Tuning an antibody Fv against a Thermogladius DUF3194 protein

The target, a DUF3194 domain-containing protein from Thermogladius: MGSSARSKPKSLGLRLEDISENDIEEIAFKVEEAVRKYIEERTGRRGEVEVVVKISRDGESLNILIDVGLRGGLPGRIPDLDSLLGDSIRVGRMEFEKLIIGFSREAS

The starting binder, an antibody Fv: VH: QVQLQQSRAELARPGASVKMSCKASGYTFTDYDIQWVKQRPGQALEWIGYIDPDDGISKNNQKFKDKATLTADKSSSTAYMQLSSLTSDDSAVYYCARGLTPFAYWGQGTTLTVSS VL: DIVLTQSPAILSVTPGDSVSLSCRASQSIDNNLHWYQQRSHESPRLLITYASKLFSGIPSRFSGNGSGTDFTLNINSVETEDFGMYFCQQSDYFHSTFGGGTKLEIK

This is the structural model for those sequences.
């Protein structure tokens, strides 16, 4: 059994009417890619990283859940794996904030 | 609405320690990092480090590894920075700010004067 | 660490002039570059995020552009309240650096 980490993000005040469900799906995919890339670059190319990104609406904000796990097969030389997983969540949160800021209210 | 209220100005002697605070309001404290920044008079901003109030994990700029200790108290929605082994080089304004990469909300700053 | 070099160090202008402030990164940072204003005796104020996105409540006379290593903050028709220091900032997930600043002063 590997380790996992989960985030509890809030948006920077994004108004939800400016962002579509297709946009949310695309953001989730890009966040997943960023998290996966971060872990793979630091653990080697084993392909055993599980990344789940779920974004949901909550009033005027978005909630994001980033759940990262490692399964089997990794090299036994990954020091402080829990810290690496926590760092990957921070990477995902930063990518999320970068992507959603493009939908911030500018005019209405 | 988002507000970061920092503690009052500090006077200290060389070799002492001080602990300054940053009280957050207007948002859920555990949802965002608190960043700390140093600015000496007439100089650029210098990033000290951050703390995630949710799990208490912090990371410092290597320059401040042995200088600054970052903590947070969830129950009071307050972040703290302790500076140790003070020298005159530590005389500066210290800001707290909220954010991961752009620091969107800043405290008013706490001035530290270290005098011999 | 990534070094941000701002130029010029001091820019003297008359209200109504349009100006551009430069920030150069020592290596590519994509669009992960933010701009702040700091008036005398005040905290920094976020102006531009991710190179070109105007932050909420910031006047439209401010704009930013650039990508990679070369970034510009533009102020169209400088107003008297715009005088002060301007800083650029970058972050690489876990570390942040600031430029040395440009002082915008009245001519």
């Amino acid at each position: 059994m590997g380790s996992s980490a989960r985030s509890k993000p809030k948006s920077l005040g994004l108004r939800l009417e400016d962002i579509s469900e297709n946009d949310i799906e695309e953001i989730a995919f890009k966040v997943e890619e960023a998290v996966r890339k971060y872990i793979e670059e630091r653990t080697g190319r084993r392909g055993e990283v599980e990344v789940v990104v779920k974004i949901s609406r909550d009033g005027e904000s978005l909630n994001i859940l980033i759940d990262v796990g490692l399964r089997g097969g990794l090299p036994g030389r990954i020091p402080d794996l829990d810290s690496l997983l926590g760092d990957s969540i921070r990477v995902g949160r930063m990518e999320f904030e970068k992507l959603i800021i493009g939908f911030s209210r500018e005019a209405s | 609405q988002v507000q970061l209220q920092q503690s009052r100005a500090e006077l200290a002697r060389p070799g002492a320690s001080v602990k300054m605070s940053c009280k957050a309001s207007g948002y859920t404290f555990t949802d965002y990092d608190i960043q700390w920044v140093k600015q000496r008079p007439g100089q650029a901003l210098e990033w000290i480090g951050y703390i995630d109030p949710d799990d208490g994990i912090s990371k410092n700029n290597q320059k401040f590894k042995d200088k600054a200790t970052l903590t947070a108290d969830k129950s009071s929605s307050t972040a703290y920075m302790q500076l140790s082994s003070l020298t005159s080089d530590d005389s500066a304004v210290y800001y707290c700010a909220r954010g991961l990469t752009p620091f969107a909300y800043w405290g008013q700053g706490t001035t530290l004067t270290v005098s011999s | 660490d990534i070094v941000l070099t701002q130029s010029p160090a001091i820019l003297s202008v008359t209200p109504g002039d349009s100006v551009s402030l430069s920030c150069r990164a020592s290596q590519s940072i994509d669009n992960n570059l933010h701009w702040y204003q700091q008036r005398s005796h005040e905290s920094p104020r976020l102006l531009i995020t991710y190179a070109s996105k105007l932050f909420s409540g910031i006047p439209s006379r401010f704009s930013g552009n650039g990508s990679g290593t070369d970034f510009t903050l533009n102020i169209n028709s400088v107003e008297t309240e715009d005088f002060g220091m301007y800083f650029c900032q970058q972050s690489d997930y876990f570390h942040s650096t600031f430029g040395g600043g440009t002082k915008l002063e009245i001519k």

Binder residues carry H: or L: for the heavy or light chain, and target residues have no prefix. Numbering runs sequentially along each chain rather than following an antibody scheme.

The site combines a helical stretch from Asp87 to Ile101, nearby Tyr38 and a loop near the target's N terminus. At the start, H:Asp33, H:Asp54 and H:Lys59 form salt bridges with Arg90, Lys8 and Asp87, respectively. H:Leu100, L:Tyr93 and L:Phe94 lie against the helix, while L:Asn31 and L:Asn32 hydrogen-bond to Lys98.

Every structure and change in binding described here is computed, not measured. Each mutant is built from, and compared with, the working design, meaning the best so far.

1. L:K53H leaves predicted affinity essentially unchanged. In CDR-L2, the lysine only grazes Gly102, whereas the histidine rests its ring against Ile101. The added contact brings no clear benefit, so the starting sequence remains the working design.

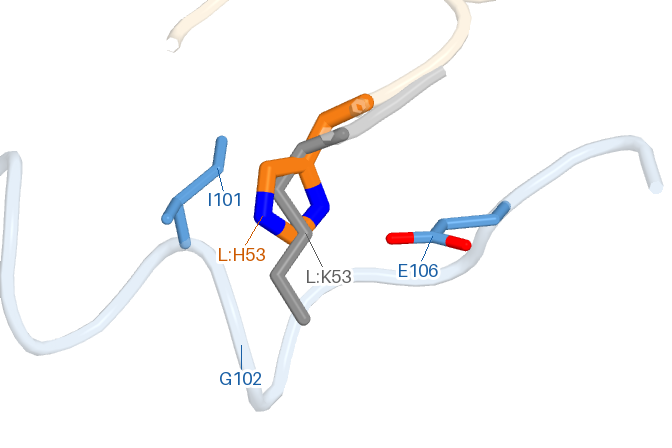
L:K53H near Ile101, Gly102 and Glu106, with the old side chain gray, the new one orange and target residues blue. In every panel, a dashed line is a polar contact in that particular model; the discussion ignores those that don't recur across predictions.

2. L:S91A scores level with the working design. Neither serine nor alanine at this CDR-L3 position keeps a consistent contact with the target, which may be why removing the hydroxyl matters so little. The swap is not kept.

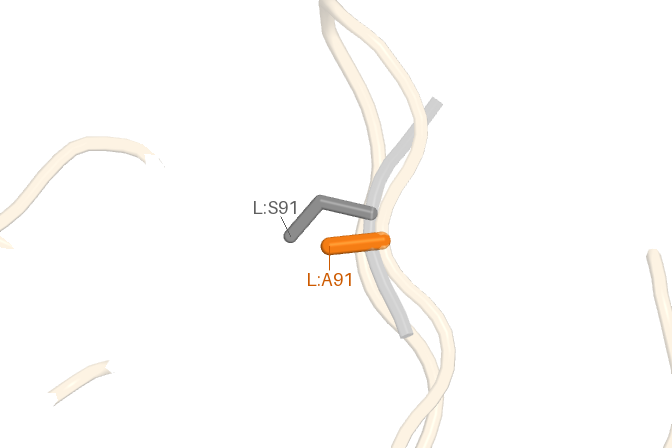
L:S91A, with no target residue near enough to draw.

3. H:D54P/L:D92E produces neither a predicted gain nor a loss. Proline in CDR-H2 gives up the salt bridge to Lys8 and merely brushes Lys10, while glutamate in CDR-L3 loses a faint contact with Met94. Elsewhere, hydrogen bonds to Ser11 and Arg90 disappear, and L:Phe94 replaces L:Tyr93 against Met94. The contacts do not explain why these losses are tolerated. Both swaps are set aside.

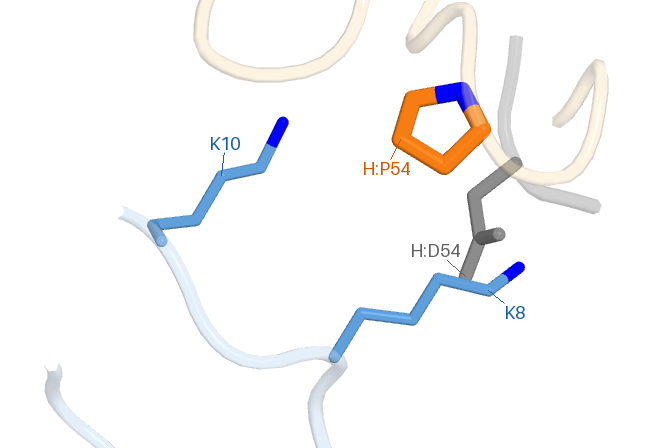
H:D54P beside the target's Lys8 and Lys10.

4. With H:Y32D/H:T101W, predicted affinity increases. In CDR-H3, tryptophan lays a broad ring against Met94, which threonine hardly reaches, and L:Tyr93 gains contact with Glu95. The CDR-H1 swap looks less helpful: tyrosine's hydrogen bond to the Ser11 backbone and its contact with Leu12 give way to an aspartate near the similarly charged Glu97. The new packing may outweigh that repulsion, but neither swap is tested alone. This pair enters the working design.

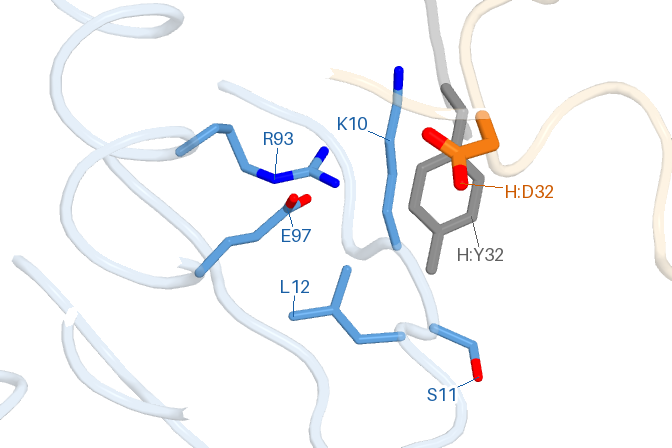
H:Y32D among the target's Lys10, Ser11, Leu12, Arg93 and Glu97.

5. L:K53H, tried on this new background, makes no appreciable difference to the score. Histidine again exchanges a glancing contact with Gly102 for a closer one with Ile101, and this time the binder shifts on the target. The working design keeps its lysine.

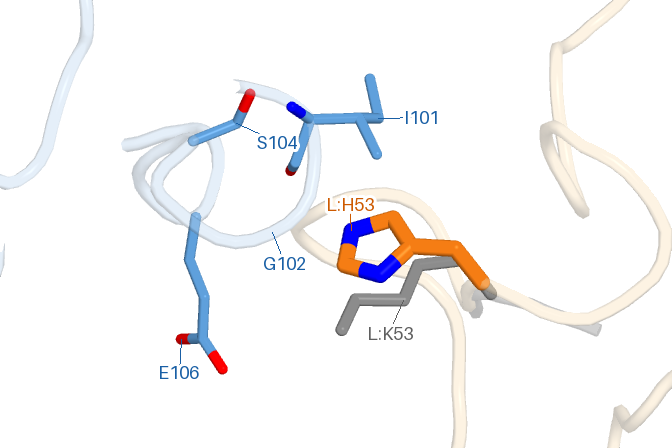
L:K53H with the target's Ile101, Gly102, Ser104 and Glu106.

6. H:D33W/H:D52A/H:L100R scores far below the working design. Beforehand, H:Asp33 pairs with Arg90, H:Asp52 sits at the edge of Lys10, and H:Leu100 nestles against Arg93, Met94 and Glu97. The mutant cannot be placed reliably, so its contacts are unknown. Removing two acids and adding an arginine opposite a basic patch plausibly hurts, as might the tryptophan's bulk. All three swaps are dropped.

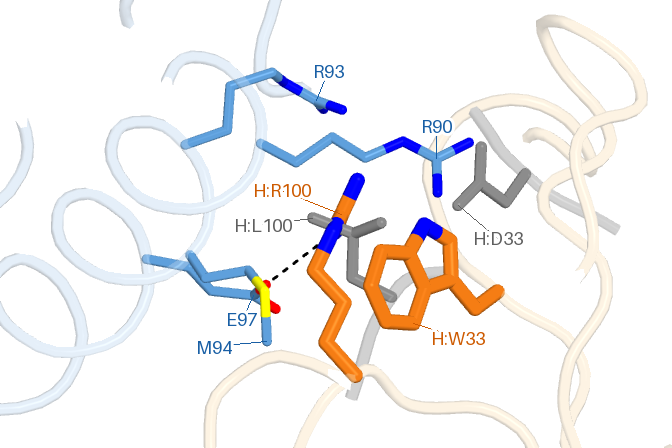
H:L100R and H:D33W with the target's Arg90, Arg93, Met94 and Glu97.

7. L:F94Q brings a predicted loss. The CDR-L3 phenylalanine touches Tyr38, Asp87, Arg90 and Val91, whereas glutamine engages only Asp87, though it adds a hydrogen bond there. The binder shifts, L:Tyr93 leaves Met94 for Tyr38 and Asp87, and hydrogen bonds to Glu95 and Lys98 are lost. This single swap suggests that the ring helps seat the binder in a way a flexible amide cannot. Phenylalanine stays.

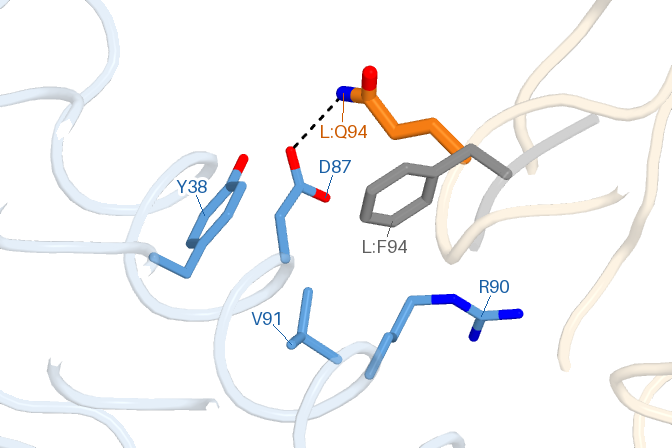
L:F94Q with the target's Tyr38, Asp87, Arg90 and Val91.

8. H:D31E/H:Y50R underperforms in silico. Either acid at H:31 only skims the target. H:Tyr50 in CDR-H2, however, leans on Arg90 and hydrogen-bonds to it, and its replacement puts two positive charges close together. H:Asp33 and H:Asp52 gain salt bridges, but contacts to Met94, Glu97 and Lys98 fall away elsewhere. Repulsion at Arg90 is the likelier cause, though it is not isolated, and the pair is discarded.

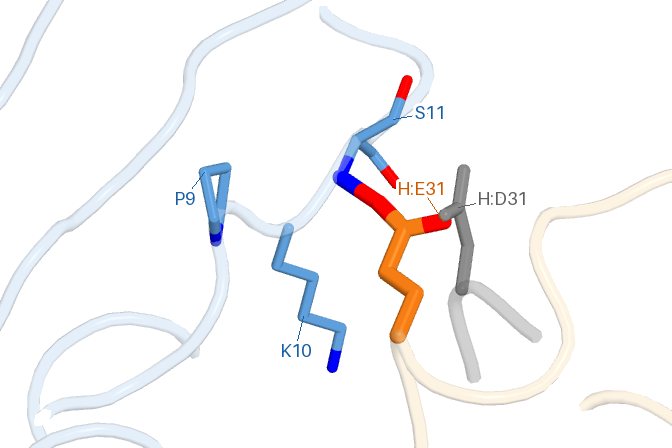
H:D31E next to the target's Pro9, Lys10 and Ser11.

9. For H:D31V/L:D92M/L:F94E, predicted affinity decreases sharply. The two aspartates make only marginal contacts, while L:Phe94 covers the patch around Tyr38 and Val91. No dependable binding geometry emerges for the mutant. Glutamate would remove the ring and bring negative charge toward Asp87, a reasonable explanation given mutant 7, although the other swaps may contribute. None is retained.

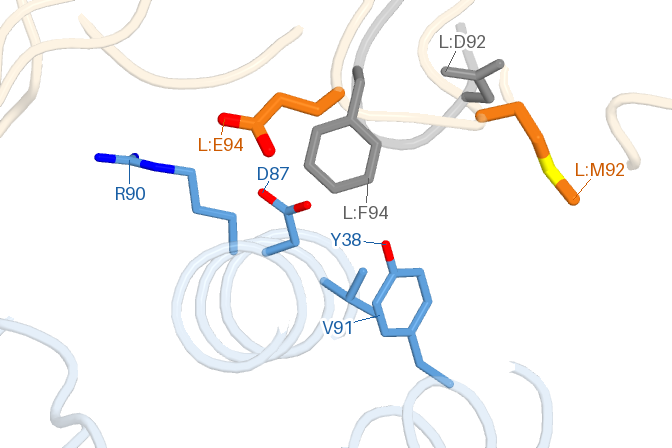
L:F94E and L:D92M with the target's Tyr38, Asp87, Arg90 and Val91.

10. H:D32H/H:P102Y/L:K53H scores above the working design. Histidine at H:32 removes the acid near Glu97 and recovers the Ser11 backbone bond and Leu12 contact that the original tyrosine makes. In CDR-H3, H:Tyr102 lightly reaches Leu14, Glu97, Ile101 and Glu106, where proline has no lasting contact. L:His53 makes no consistent contact here. H:Asp33 and H:Asp52 gain salt bridges to Arg93, while L:Asn31 releases Lys98. Since L:K53H is neutral in both solo tests, the heavy-chain swaps are the likelier contributors. All three carry forward.

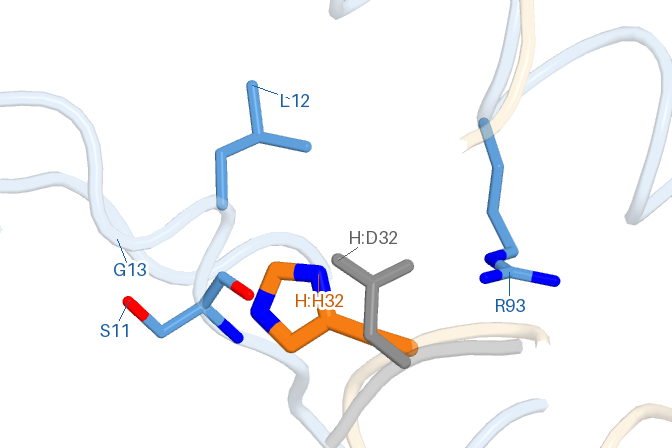
H:D32H with the target's Ser11, Leu12, Gly13 and Arg93.

11. H:D31M is on a par with the working design by the score. The CDR-H1 aspartate lies against Lys10, and methionine settles against Ser11 instead. H:His32 loses Leu12 and H:Asp54 loses its salt bridge to Lys8. As in mutant 3, contacts with this target loop seem able to rearrange at little cost. The aspartate remains.

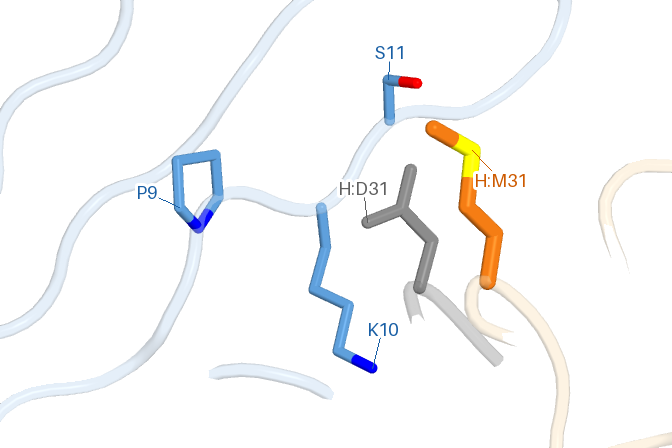
H:D31M alongside the target's Pro9, Lys10 and Ser11.

12. H:Y50F/L:Y93R gives a large predicted loss. In the working design, H:Tyr50 rests on Arg90, and L:Tyr93 spans Val91, Met94 and Glu95, hydrogen-bonding to Glu95 and, through its backbone, to Arg90. The mutant's placement is too uncertain to read. Trading that well-connected ring for a positive side chain near Arg90 looks the more disruptive change, but the missing hydroxyl at H:50 could matter too. Both tyrosines stay.

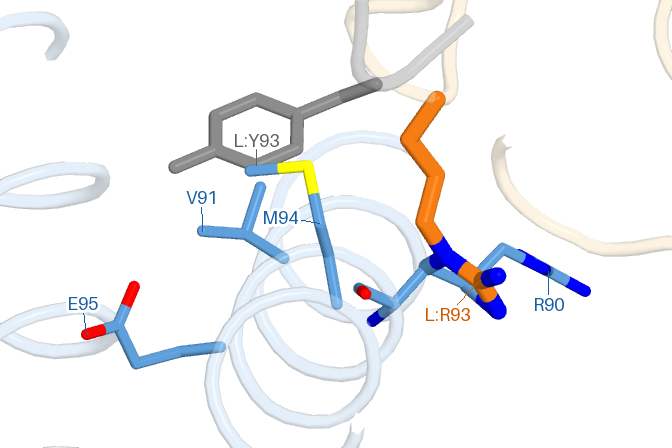
L:Y93R with the target's Arg90, Val91, Met94 and Glu95.

13. H:W101S outperforms the working design in silico. Tryptophan covers Met94, Glu97 and Lys98 and bonds to the Met94 backbone. The much smaller serine instead hydrogen-bonds to Glu97 through both its backbone and its side chain. H:Thr30 and H:Asp54 gain contacts with Lys8, and L:Asn31 regains Lys98. A compact donor may suit the Glu97 carboxylate while letting neighboring loops settle. Serine joins the working design.

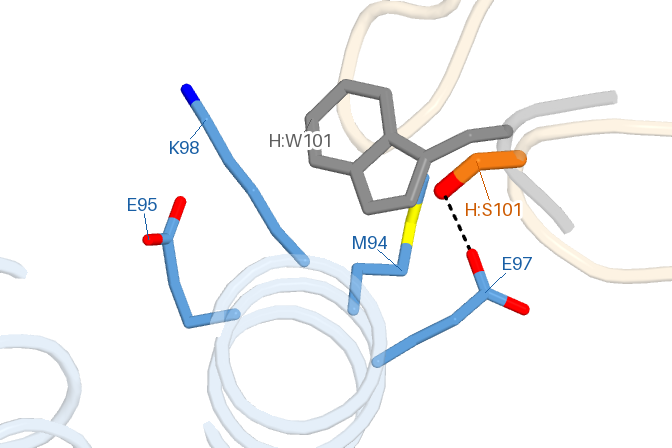
H:W101S with the target's Met94, Glu95, Glu97 and Lys98.

14. H:D31G/L:S91D/L:D92S is inferior by the score. These positions have at most fleeting contacts before and after, H:31 with the N-terminal loop and the light-chain pair with Met94. The clearer changes are indirect: H:Thr30 loses Lys8, H:Asp52 loses Arg93, H:Asp54 no longer lies against Lys10, and H:Lys74 approaches the like-charged Lys8. Glycine may loosen CDR-H1, but the cause cannot be assigned to one swap. The working design stands.

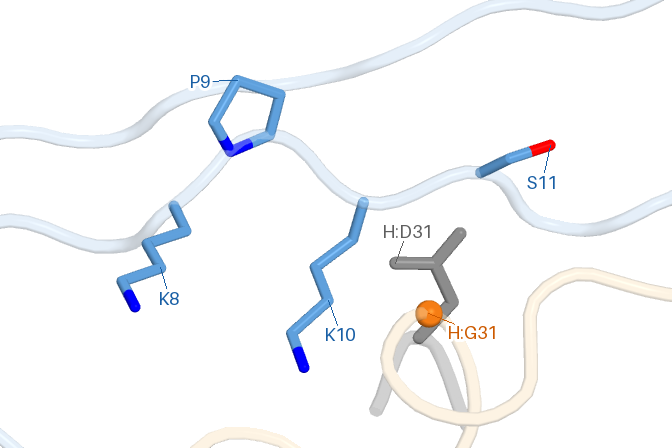
H:D31G near the target's Lys8, Pro9, Lys10 and Ser11.

15. Predicted affinity decreases with H:S101R. Arginine reaches Met94 and forms a salt bridge with Glu95, but gives up serine's hydrogen bonds to Glu97. L:Phe55 picks up Glu106, while L:Phe94 loses Val91. Together with mutant 13, this suggests that a close polar fit to Glu97 is worth more here than a bigger side chain's reach. Serine is retained.

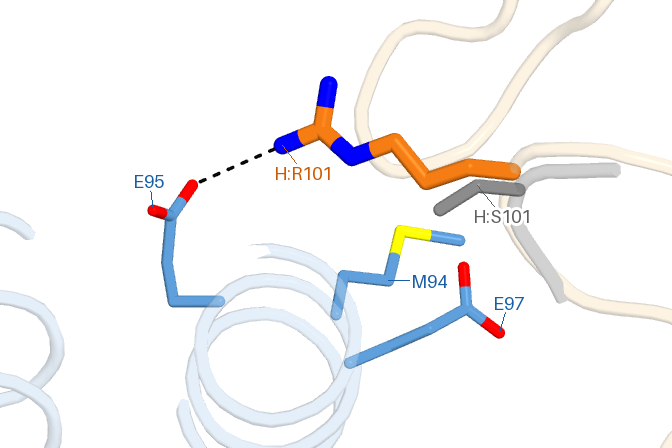
H:S101R with the target's Met94, Glu95 and Glu97.

16. L:N31L scores about the same as the working design. The CDR-L1 asparagine hydrogen-bonds to Lys98, and leucine finds no regular partner. That bond appears dispensable, perhaps because water can readily take its place. The swap is not adopted.

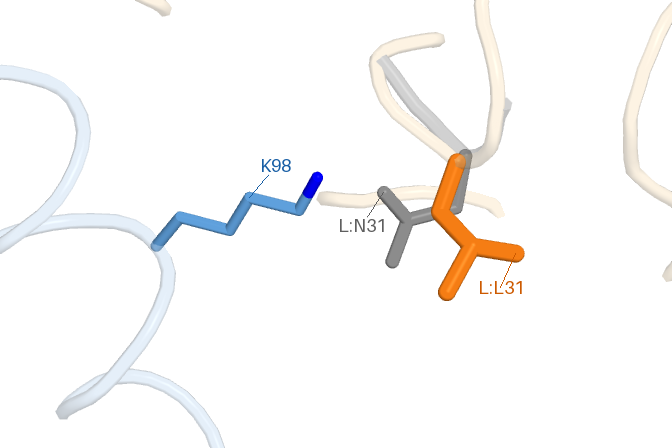
L:N31L beside the target's Lys98.

The best design overall is mutant 13: VH: QVQLQQSRAELARPGASVKMSCKASGYTFTDHDIQWVKQRPGQALEWIGYIDPDDGISKNNQKFKDKATLTADKSSSTAYMQLSSLTSDDSAVYYCARGLSYFAYWGQGTTLTVSS VL: DIVLTQSPAILSVTPGDSVSLSCRASQSIDNNLHWYQQRSHESPRLLITYASHLFSGIPSRFSGNGSGTDFTLNINSVETEDFGMYFCQQSDYFHSTFGGGTKLEIK

It differs from the start by H:Y32H/H:T101S/H:P102Y/L:K53H and scores far above it. In its modelled interface, which is only moderately confident, H:His32 meets Leu12, H:Ser101 bonds to Glu97, H:Tyr102 lies across Glu97 and Ile101, and L:His53 also rests on Ile101.

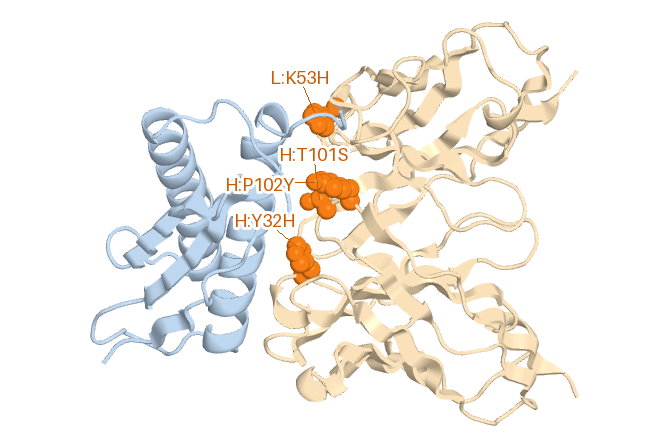
The final complex, with the target pale blue, the binder pale orange and side chains that differ from the start as orange spheres.

So what does this target want? The predictions favor aromatic rings at L:93 and L:94, covering the helical surface around Val91 and Met94 and reaching Tyr38, with the most direct evidence for L:Phe94. They also favor a small hydrogen-bond donor at H:101 facing Glu97, where serine scores above both tryptophan and arginine. Leucine at H:100 and tyrosine at H:102 supply the flanking packing, and histidine at H:32 reaches Leu12, though none of these three is tested alone.

Around that core, the favored designs match the target's charges: aspartates at H:33 and H:52 face Arg90 and Arg93, H:Tyr50 supports Arg90, and H:Lys59 pairs with Asp87. Positions H:31, L:31 and L:53 tolerate the single swaps tried. The predictions argue against adding positive charge near Arg90 and Arg93, replacing the CDR-L3 rings with polar or charged side chains, and choosing a bulky residue at H:101 simply because it touches more of the target.